Student: The target is a DUF6950 family protein from an unclassified Devosia, possibly just one domain: MSDLVTQHLRRWATTDFIWGETDCLMVLADYVLDRLGVDGAAHLRGRYRDRESCVALTGLDKGHEPVVAACCEIAGLARTIAPIRGDIGVLRLRKLEFGGLCLGDRWAAKTLDGLMMFDRPEIVAAWAVRG

The starting nanobody, numbered sequentially along its chain, is: QVQLQESGGGLVQAGGSLRLSCAASGSTSSIVWMDWDRQAPGKQRELVATITRGGYTKYADSVKGRFTISRDNAKNTVYLQMNSLKPEDTAVYYCNANALTRSRSVKEYWGQGTQVTVSS

A model of the two together, with the target as the first chain:
């Protein structure tokens, strides 16, 4: 049996991107729920269906970090400056931000263009996922 | 691999307009988003505008309302329409493409740049 990180990455790679269900926020929340039994995004699931409604509900257009931080607070996750495999965070490349899962030196994000891998990306913020 | 060629730069009077083009060739289907950057003499390179494969755009505050990024997928070309130009817009403008490798990593490609000079 592959580890939970690998299992989730395979899901991200093989499922469609669906706002409110399998988008960049929801897939991170699914991983945390699967690993720790806590859903930091329960208040958001199924509550938006496209980019416009997501932005209206969450303010995502003003940055990914506040949205992810609020969900991490609900899930009881501590911030970390030294993320390891299985931790989550917010990545930045240019003006674009992504919610991501740490694989070590690399990070993965679920995007409209599928699974993306980032080698040593800029880390805006990260949270330890204990368990 | 991806190759980028900018064009459309030149000399223009303040208040004028220019349209820059960035033609992409090579593995263009792997491109997931494209940017325009600029670099003025003695200044750091700055992001001007971004367009994603899905058509989402973002702009630097200094150009909002004056510049428009767009693309023509049939020609694999991204454009920057620059209106109400100011002397402060004088810079070399660079096209940047962000493309997925077979391993799903993002790799950057840069064009050579095109000079835009706005005279007062």
């Amino acid at each position: 049996m592959s580890d939970l990180v690998t299992q989730h990455l395979r899901r991200w790679a093989t499922t469609d991107f669906i706002w409110g269900e399998t988008d960049c926020l929801m897939v991170l929340a699914d991983y945390v729920l699967d690993r720790l039994g806590v859903d930091g995004a329960a208040h958001l699931r199924g509550r938006y269906r496209d980019r416009e409604s997501c932005v209206a509900l969450t303010g995502l257009d003003k940055g990914h970090e506040p949205v992810v931080a609020a969900c991490c607070e609900i899930a009881g996750l501590a911030r970390t400056i030294a993320p390891i495999r299985g931790d989550i965070g917010v990545l930045r490349l240019r003006k674009l931000e992504f919610g991501g899962l740490c694989l070590g030196d690399r990070w993965a994000a679920k995007t409209l263009d599928g699974l993306m891998m980032f080698d040593r990306p800029e880390i805006v913020a990260a949270w330890a996922v204990r368990g | 691999q991806v190759q980028l060629q900018e064009s459309g730069g030149g000399l223009v009077q303040a208040g004028g307009s220019l349209r820059l083009s960035c033609a992409a060739s090579g593995s263009t289907s792997s491109i997931v988003w494209m940017d325009w950057d600029r670099q003025a003499p003695g200044k750091q390179r700055e992001l001007v505008a971004t367009i994603t494969r899905g058509g989402y755009t973002k702009y630097a505050d200094s150009v909002k309302g004056r510049f428009t990024i767009s693309r023509d997928n049939a020609k694999n070309t991204v454009y920057l329409q620059m209106n109400s130009l100011k002397p402060e817009d004088t810079a070399v403008y660079y096209c940047n493409a962000n493309a997925l490798t077979r391993s799903r990593s993002v790799k950057e490609y840069w064009g050579q740049g095109t000079q835009v000079t706005v005279s007062s």

Where do they meet?

Tutor: Mainly along two target stretches, Leu93 to Phe98 and Asp113 to Phe118, which mix hydrophobic strand residues with charged loop residues. The structures are computed, and every effect comes from a model's rating of the interface rather than a measurement.

Student: What does W33F/N96Q do? Binder Trp33 in CDR1 rests on target Leu93, Leu96, Phe98 and Met116, while Asn96 in CDR3 grazes target Arg94.

Tutor: Predicted binding is stronger, making this the current lead. Phe33 covers target Leu93, Arg94 and Leu96. Binder Gln96 hydrogen-bonds to Arg94, probably thanks to its longer reach, though either mutation could explain the gain.

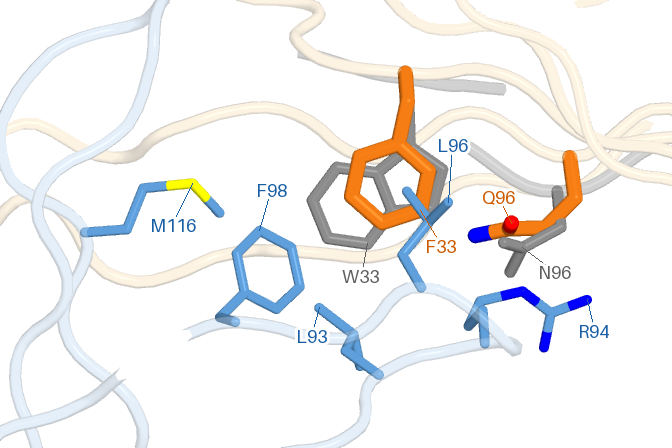
W33F/N96Q near target Leu93, Arg94 and Leu96, with old side chains gray, new ones orange and target residues blue. Only one of the repeated predictions is pictured each time, with dashes for its possible hydrogen bonds; some don't hold up in repeat predictions, and the text doesn't count them.

Student: And V32F/L100K/R104I? Val32 touches target Asp113, and Leu100 brushes Asp113 and Met116. In CDR3, Arg104 hydrogen-bonds to the target backbone at Asp113, Leu115 and Met117.

Tutor: It comes out far behind in the prediction, with no reliable pose. Isoleucine's side chain cannot donate arginine's hydrogen bonds, which may contribute.

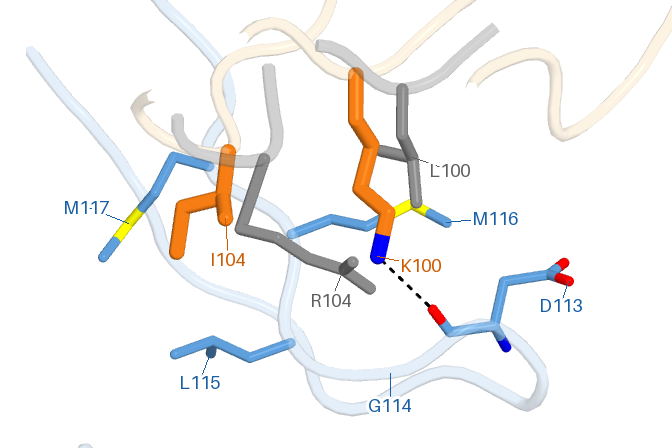
R104I and L100K near target Asp113 to Met117.

Student: F33T/D35Y/Y56H? Phe33 covers target Leu93, Arg94 and Leu96, Asp35 salt-bridges Arg94, and Tyr56 in CDR2 touches target Arg51 and Leu96.

Tutor: This is expected to be a much weaker binder, and its placement is uncertain. Threonine may cover the leucines poorly, and tyrosine may crowd Arg94.

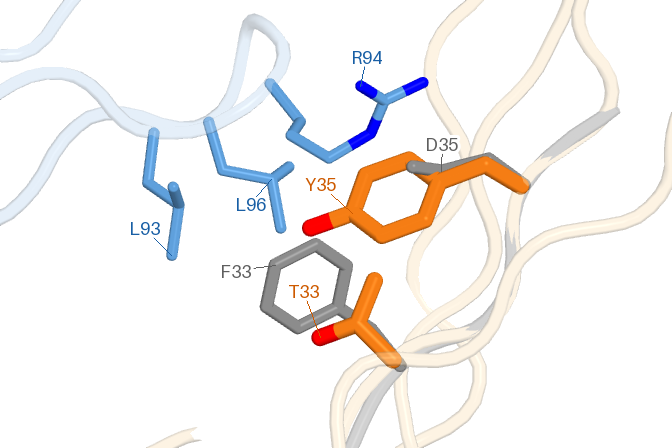
F33T and D35Y overlaid on the earlier pose, by target Leu93, Arg94 and Leu96.

Student: D35T/R53N/E108K? Asp35 and Arg53 form salt bridges with target Arg94 and Asp113 respectively; Glu108 skims Arg94.

Tutor: The predicted effect is positive, so this becomes the current lead. Asn53 hydrogen-bonds to Asp113, Thr35 hardly meets Arg94, and Lys108 puts like charge nearby. New hydrogen bonds from binder Thr50 to Arg94's backbone and Lys58 to target Asp61's backbone may compensate.

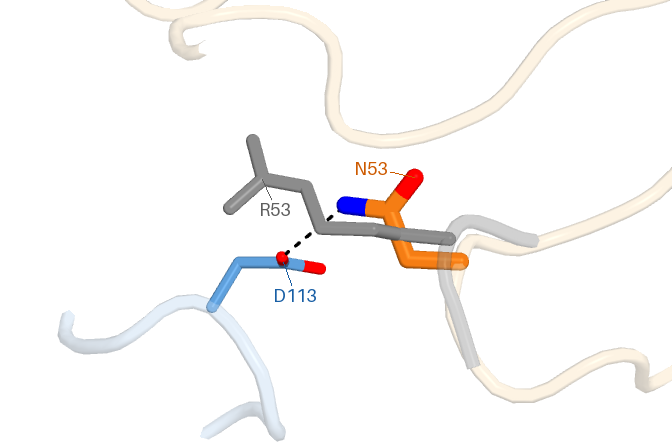
R53N beside target Asp113.

Student: S103K/R104I/V106Y, all in CDR3? Ser103 grazes target Arg106 and Met117, Arg104 holds the target backbone, and binder Val106 contacts target Met116.

Tutor: Predicted binding is far weaker, with no dependable pose. The mutations may disturb how this loop lies along the target strand.

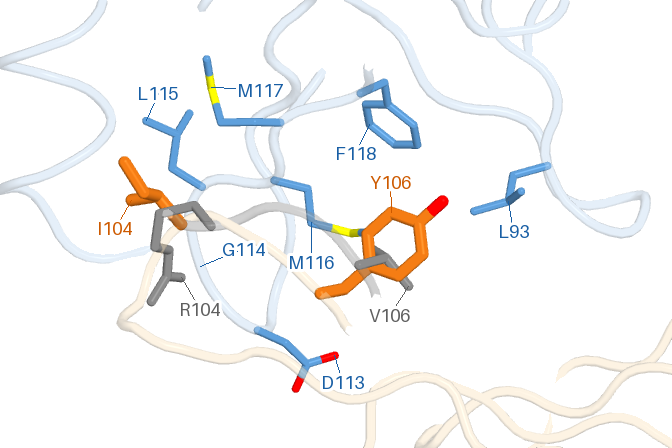
R104I and V106Y near target Leu93 and Asp113 to Phe118.

Student: T50Y/R104D? Thr50 bonds to target Arg94's backbone and touches Leu96; Arg104 has those same backbone bonds.

Tutor: The pair is expected to reduce affinity sharply, and the model cannot place it confidently. Aspartate could repel target Asp113, and tyrosine may be too bulky.

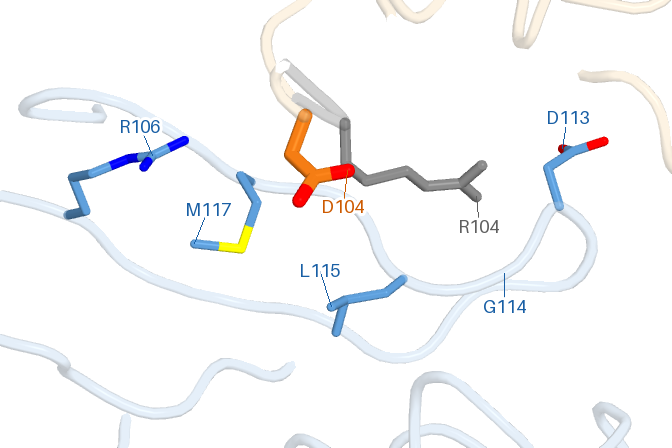
R104D overlaid on the earlier pose, by target Asp113, Leu115 and Met117.

Student: F33W/G54E/Y56R? Phe33 covers the target leucines and Arg94, Gly54 has no steady partner, and Tyr56 contacts target Arg51, Asp61 and Leu96.

Tutor: The predicted effect is strongly negative, and the nanobody docks differently. Trp33 lies by target Val38 and Ile74, Arg56 pairs with target Asp30, and Glu54 nears the like-charged target Asp39. Perhaps Arg56 is unwelcome beside Arg51 at the original site.

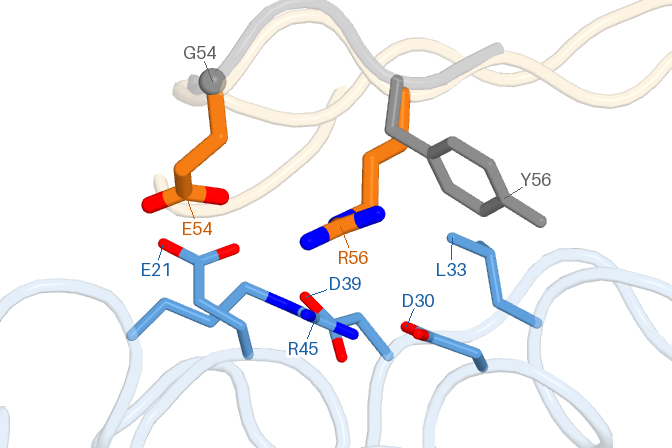
Y56R and G54E near target Asp30, Asp39 and Arg45, with the old binder overlaid on the new pose.

Student: T52I/V106Y? Binder Thr52 leans on target Leu96, and Val106 on target Met116.

Tutor: It falls far behind in the prediction, without a convincing pose. Both side chains grow, so crowding is plausible.

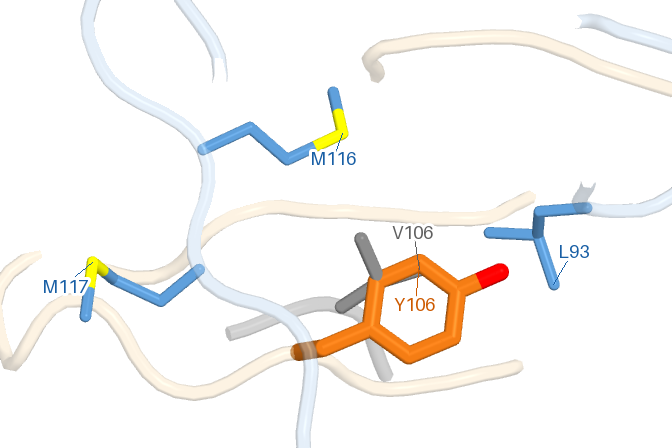
V106Y overlaid on the earlier pose, by target Leu93, Met116 and Met117.

Student: I31R/Q96E/R104Y? Ile31 has no lasting contact, binder Gln96 bonds to target Arg94, and Arg104 grips the target backbone.

Tutor: Predicted binding is weaker. Arg31 stays unengaged and Glu96 salt-bridges Arg94. Tyr104 keeps the main-chain bond to target Met117 but loses the bonds to Asp113 and Leu115, which may outweigh the new bridge.

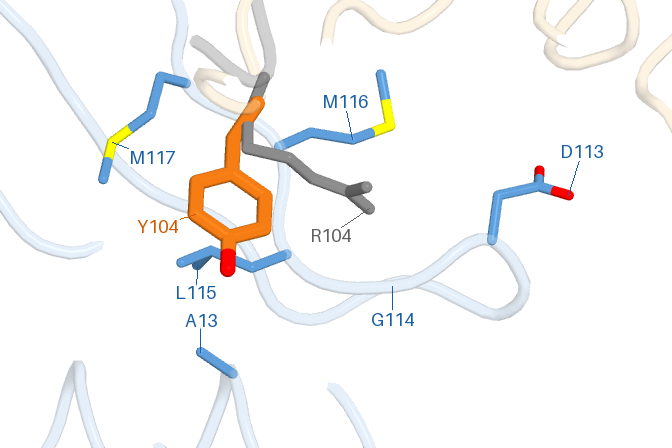
R104Y beside target Asp113 to Met117.

Student: N53R/S105R? Asn53 bonds to target Asp113, and Ser105 lightly touches target Arg106 and Met117.

Tutor: Predicted binding is about the same, so the current lead stays. Arg53 bridges to Asp113 and Arg105 to target Asp119. However, Arg105 nears the positive Arg106 and binder Tyr56 loses target Asp61, so the effects may cancel.

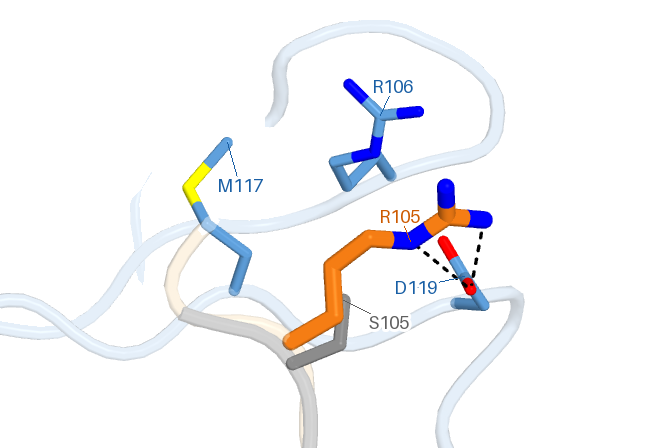
S105R near target Arg106, Met117 and Asp119.

Student: T35V/T52S/G54L? Thr35 skims target Arg94, Thr52 touches target Leu96, and Gly54 has no regular contact.

Tutor: This is expected to be a far weaker binder, with no trustworthy pose. The old contacts explain little; losing glycine might strain CDR2.

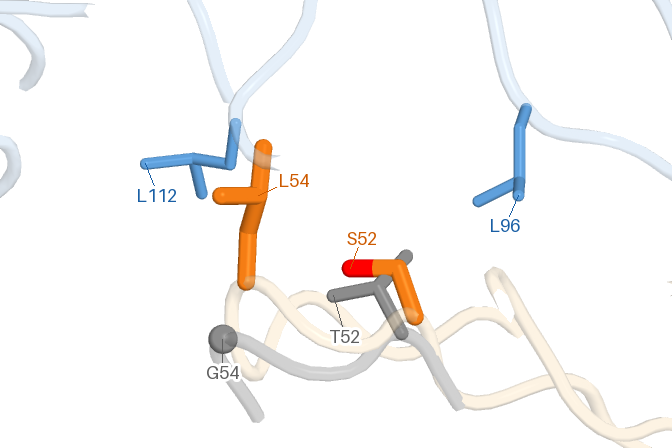
G54L and T52S overlaid on the earlier pose, by target Leu96 and Leu112.

Student: T50W/L100I? Thr50 meets target Arg94's backbone and Leu96, while Leu100 rests on target Met116.

Tutor: The predicted effect is heavily negative, and no clear pose emerges. Tryptophan, like tyrosine earlier, probably overfills position 50.

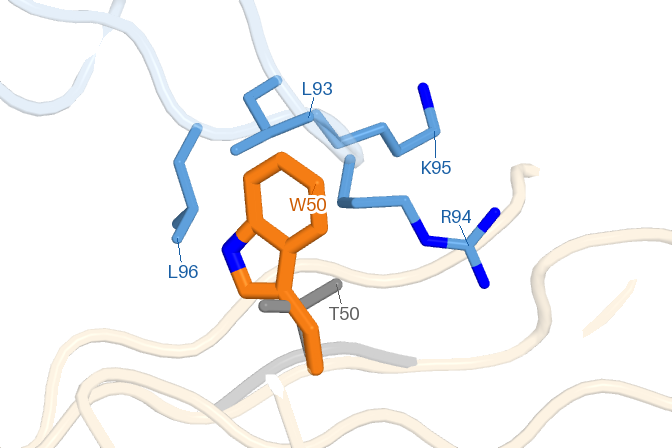
T50W overlaid on the earlier pose, by target Leu93 to Leu96.

Student: T35E/Q96W/R104V? Thr35 grazes target Arg94, binder Gln96 bonds to it, and Arg104 holds the target backbone.

Tutor: These are expected to reduce affinity greatly, leaving the placement unresolved. Replacing two hydrogen-bonding side chains with hydrophobic ones is a plausible cause.

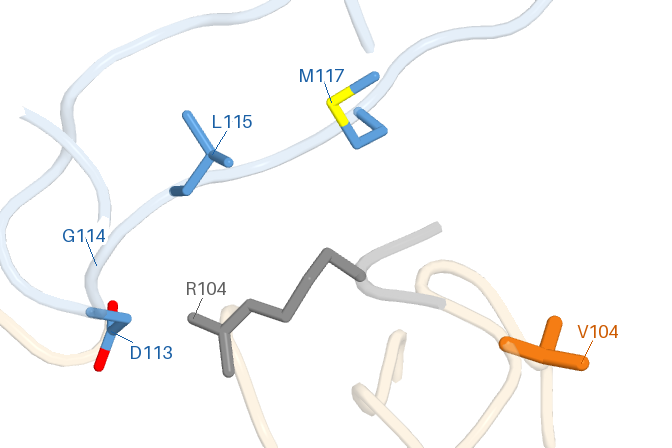
R104V overlaid on the earlier pose, by target Asp113, Leu115 and Met117.

Student: Y56E/S105R? Tyr56 touches target Arg51, Asp61 and Leu96, and Ser105 brushes target Arg106 and Met117.

Tutor: It comes out roughly level in the prediction and is not kept. Arg105 again bridges to target Asp119, perhaps offsetting Glu56's faint contact with Arg51 and Leu96.

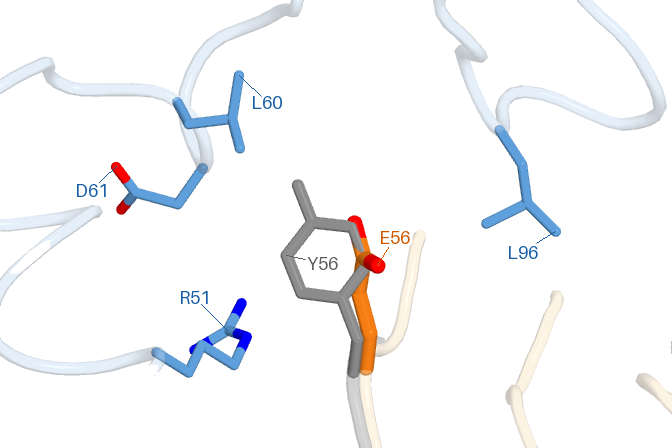
Y56E near target Arg51, Asp61 and Leu96.

Student: V32Y/T52I/S103F? Val32 contacts target Asp113 and Met116, Thr52 touches target Leu96, and Ser103 skims target Arg106 and Met117.

Tutor: Predicted binding is much weaker, with no settled pose. Added bulk in all three loops may prevent a close fit.

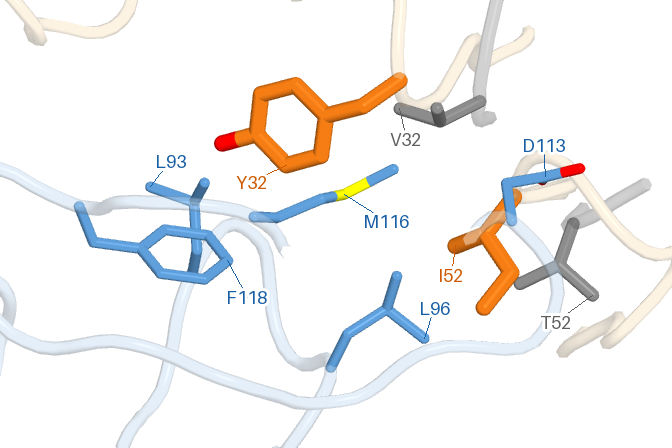
V32Y and T52I near target Leu96, Asp113 and Met116.

Student: V32I/F33W/Q96N? Val32 meets target Asp113 and Met116, Phe33 covers the target leucines, and Gln96 bonds to target Arg94.

Tutor: It lands far behind in the prediction, lacking a reliable pose. This undoes the first candidate's mutations, suggesting that one or both still matter, though Ile32 could also hurt.

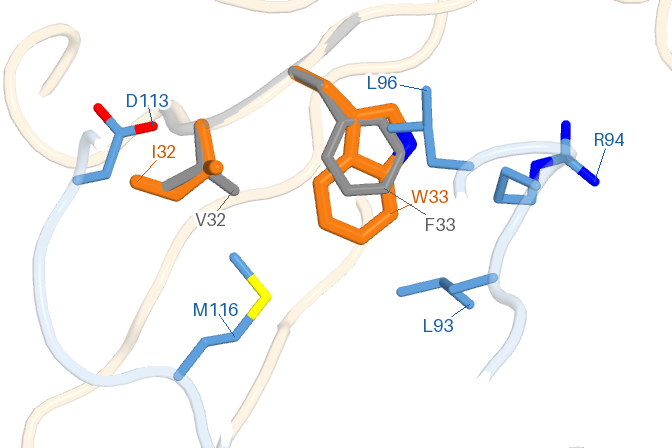
F33W and V32I overlaid on the earlier pose, by target Leu93, Leu96 and Met116.

Student: F33W/T35D/N53R? Phe33 sits on target Leu93, Arg94 and Leu96, Thr35 grazes Arg94, and Asn53 bonds to target Asp113.

Tutor: The predicted effect is strongly negative, and the pose is uncertain. All three residues occur in the starting design, so their fit probably depends on the surrounding sequence.

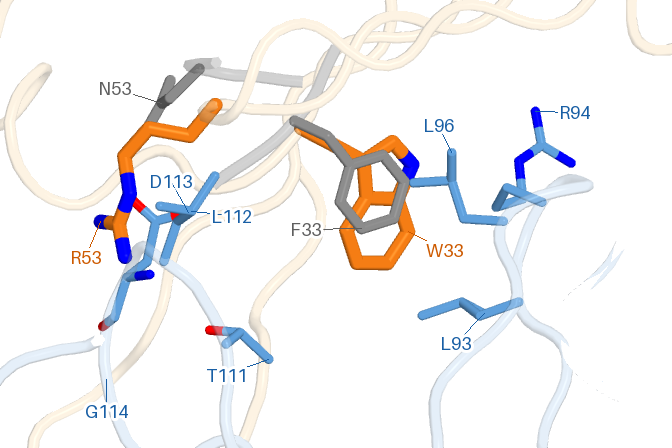
F33W and N53R overlaid on the earlier pose, by target Leu93, Leu96 and Asp113.

Student: Y56E/S105R/K108E? Tyr56 contacts target Arg51, Asp61 and Leu96, Ser105 brushes target Arg106 and Met117, and Lys108 sits near target Arg94.

Tutor: The combination is expected to enhance affinity and becomes the current lead. Glu56 salt-bridges Arg51, Arg105 bridges to target Asp119, and binder Val106 gains a main-chain bond to Met117. Y56E/S105R alone was level, so K108E makes the difference here, probably by removing repulsion, since Glu108 only skims Arg94.

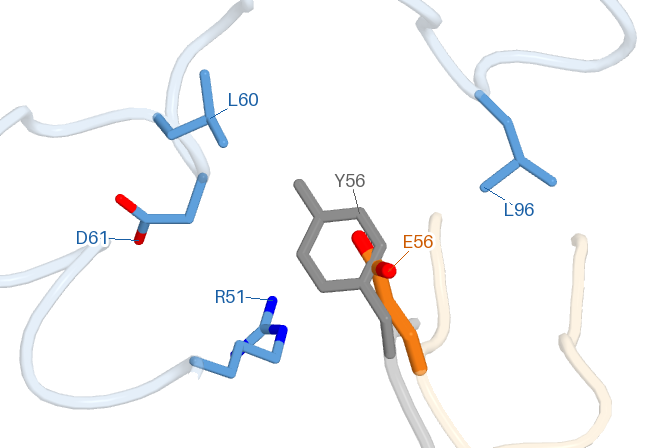
Y56E near target Arg51, Asp61 and Leu96.

Student: Which design is best overall?

Tutor: That last candidate, with predicted binding far stronger than the start's and a confidently modelled interface. Position 108 is glutamate again, leaving W33F/D35T/R53N/Y56E/N96Q/S105R: QVQLQESGGGLVQAGGSLRLSCAASGSTSSIVFMTWDRQAPGKQRELVATITNGGETKYADSVKGRFTISRDNAKNTVYLQMNSLKPEDTAVYYCQANALTRSRRVKEYWGQGTQVTVSS

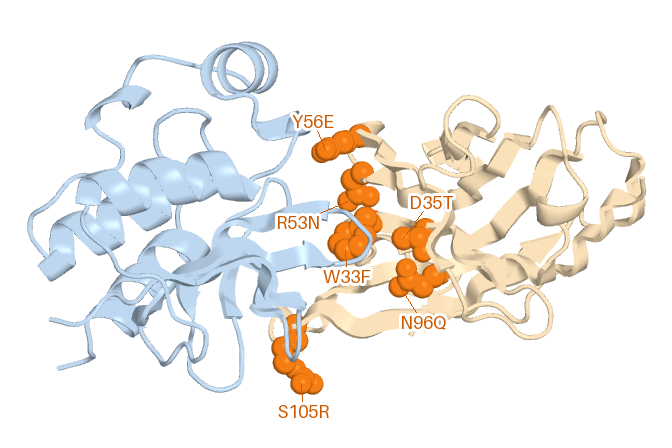
The final complex, with the target pale blue, the binder pale orange and side chains differing from the start as orange spheres.

Student: So what does this target want?

Tutor: The predictions favor surrounding target Arg94 with polar or acidic partners: binder Thr35, Asp37, Thr50 and Gln96. They favor Phe33 over target Leu93 and Leu96, and the binder's aliphatic Val32, Leu100 and Val106 against target Met116. Binder Arg104 and Val106 hydrogen-bond to the target backbone between Asp113 and Met117. At the edges, binder Asn53, Glu56 and Arg105 complement target Asp113, Arg51 and Asp119 respectively.

They disfavor replacing binder Arg104, restoring Trp33, enlarging binder positions 32, 50, 52 or 106, and putting positive charge near target Arg94. Most of these mutations came in groups, so the individual lessons remain inferences.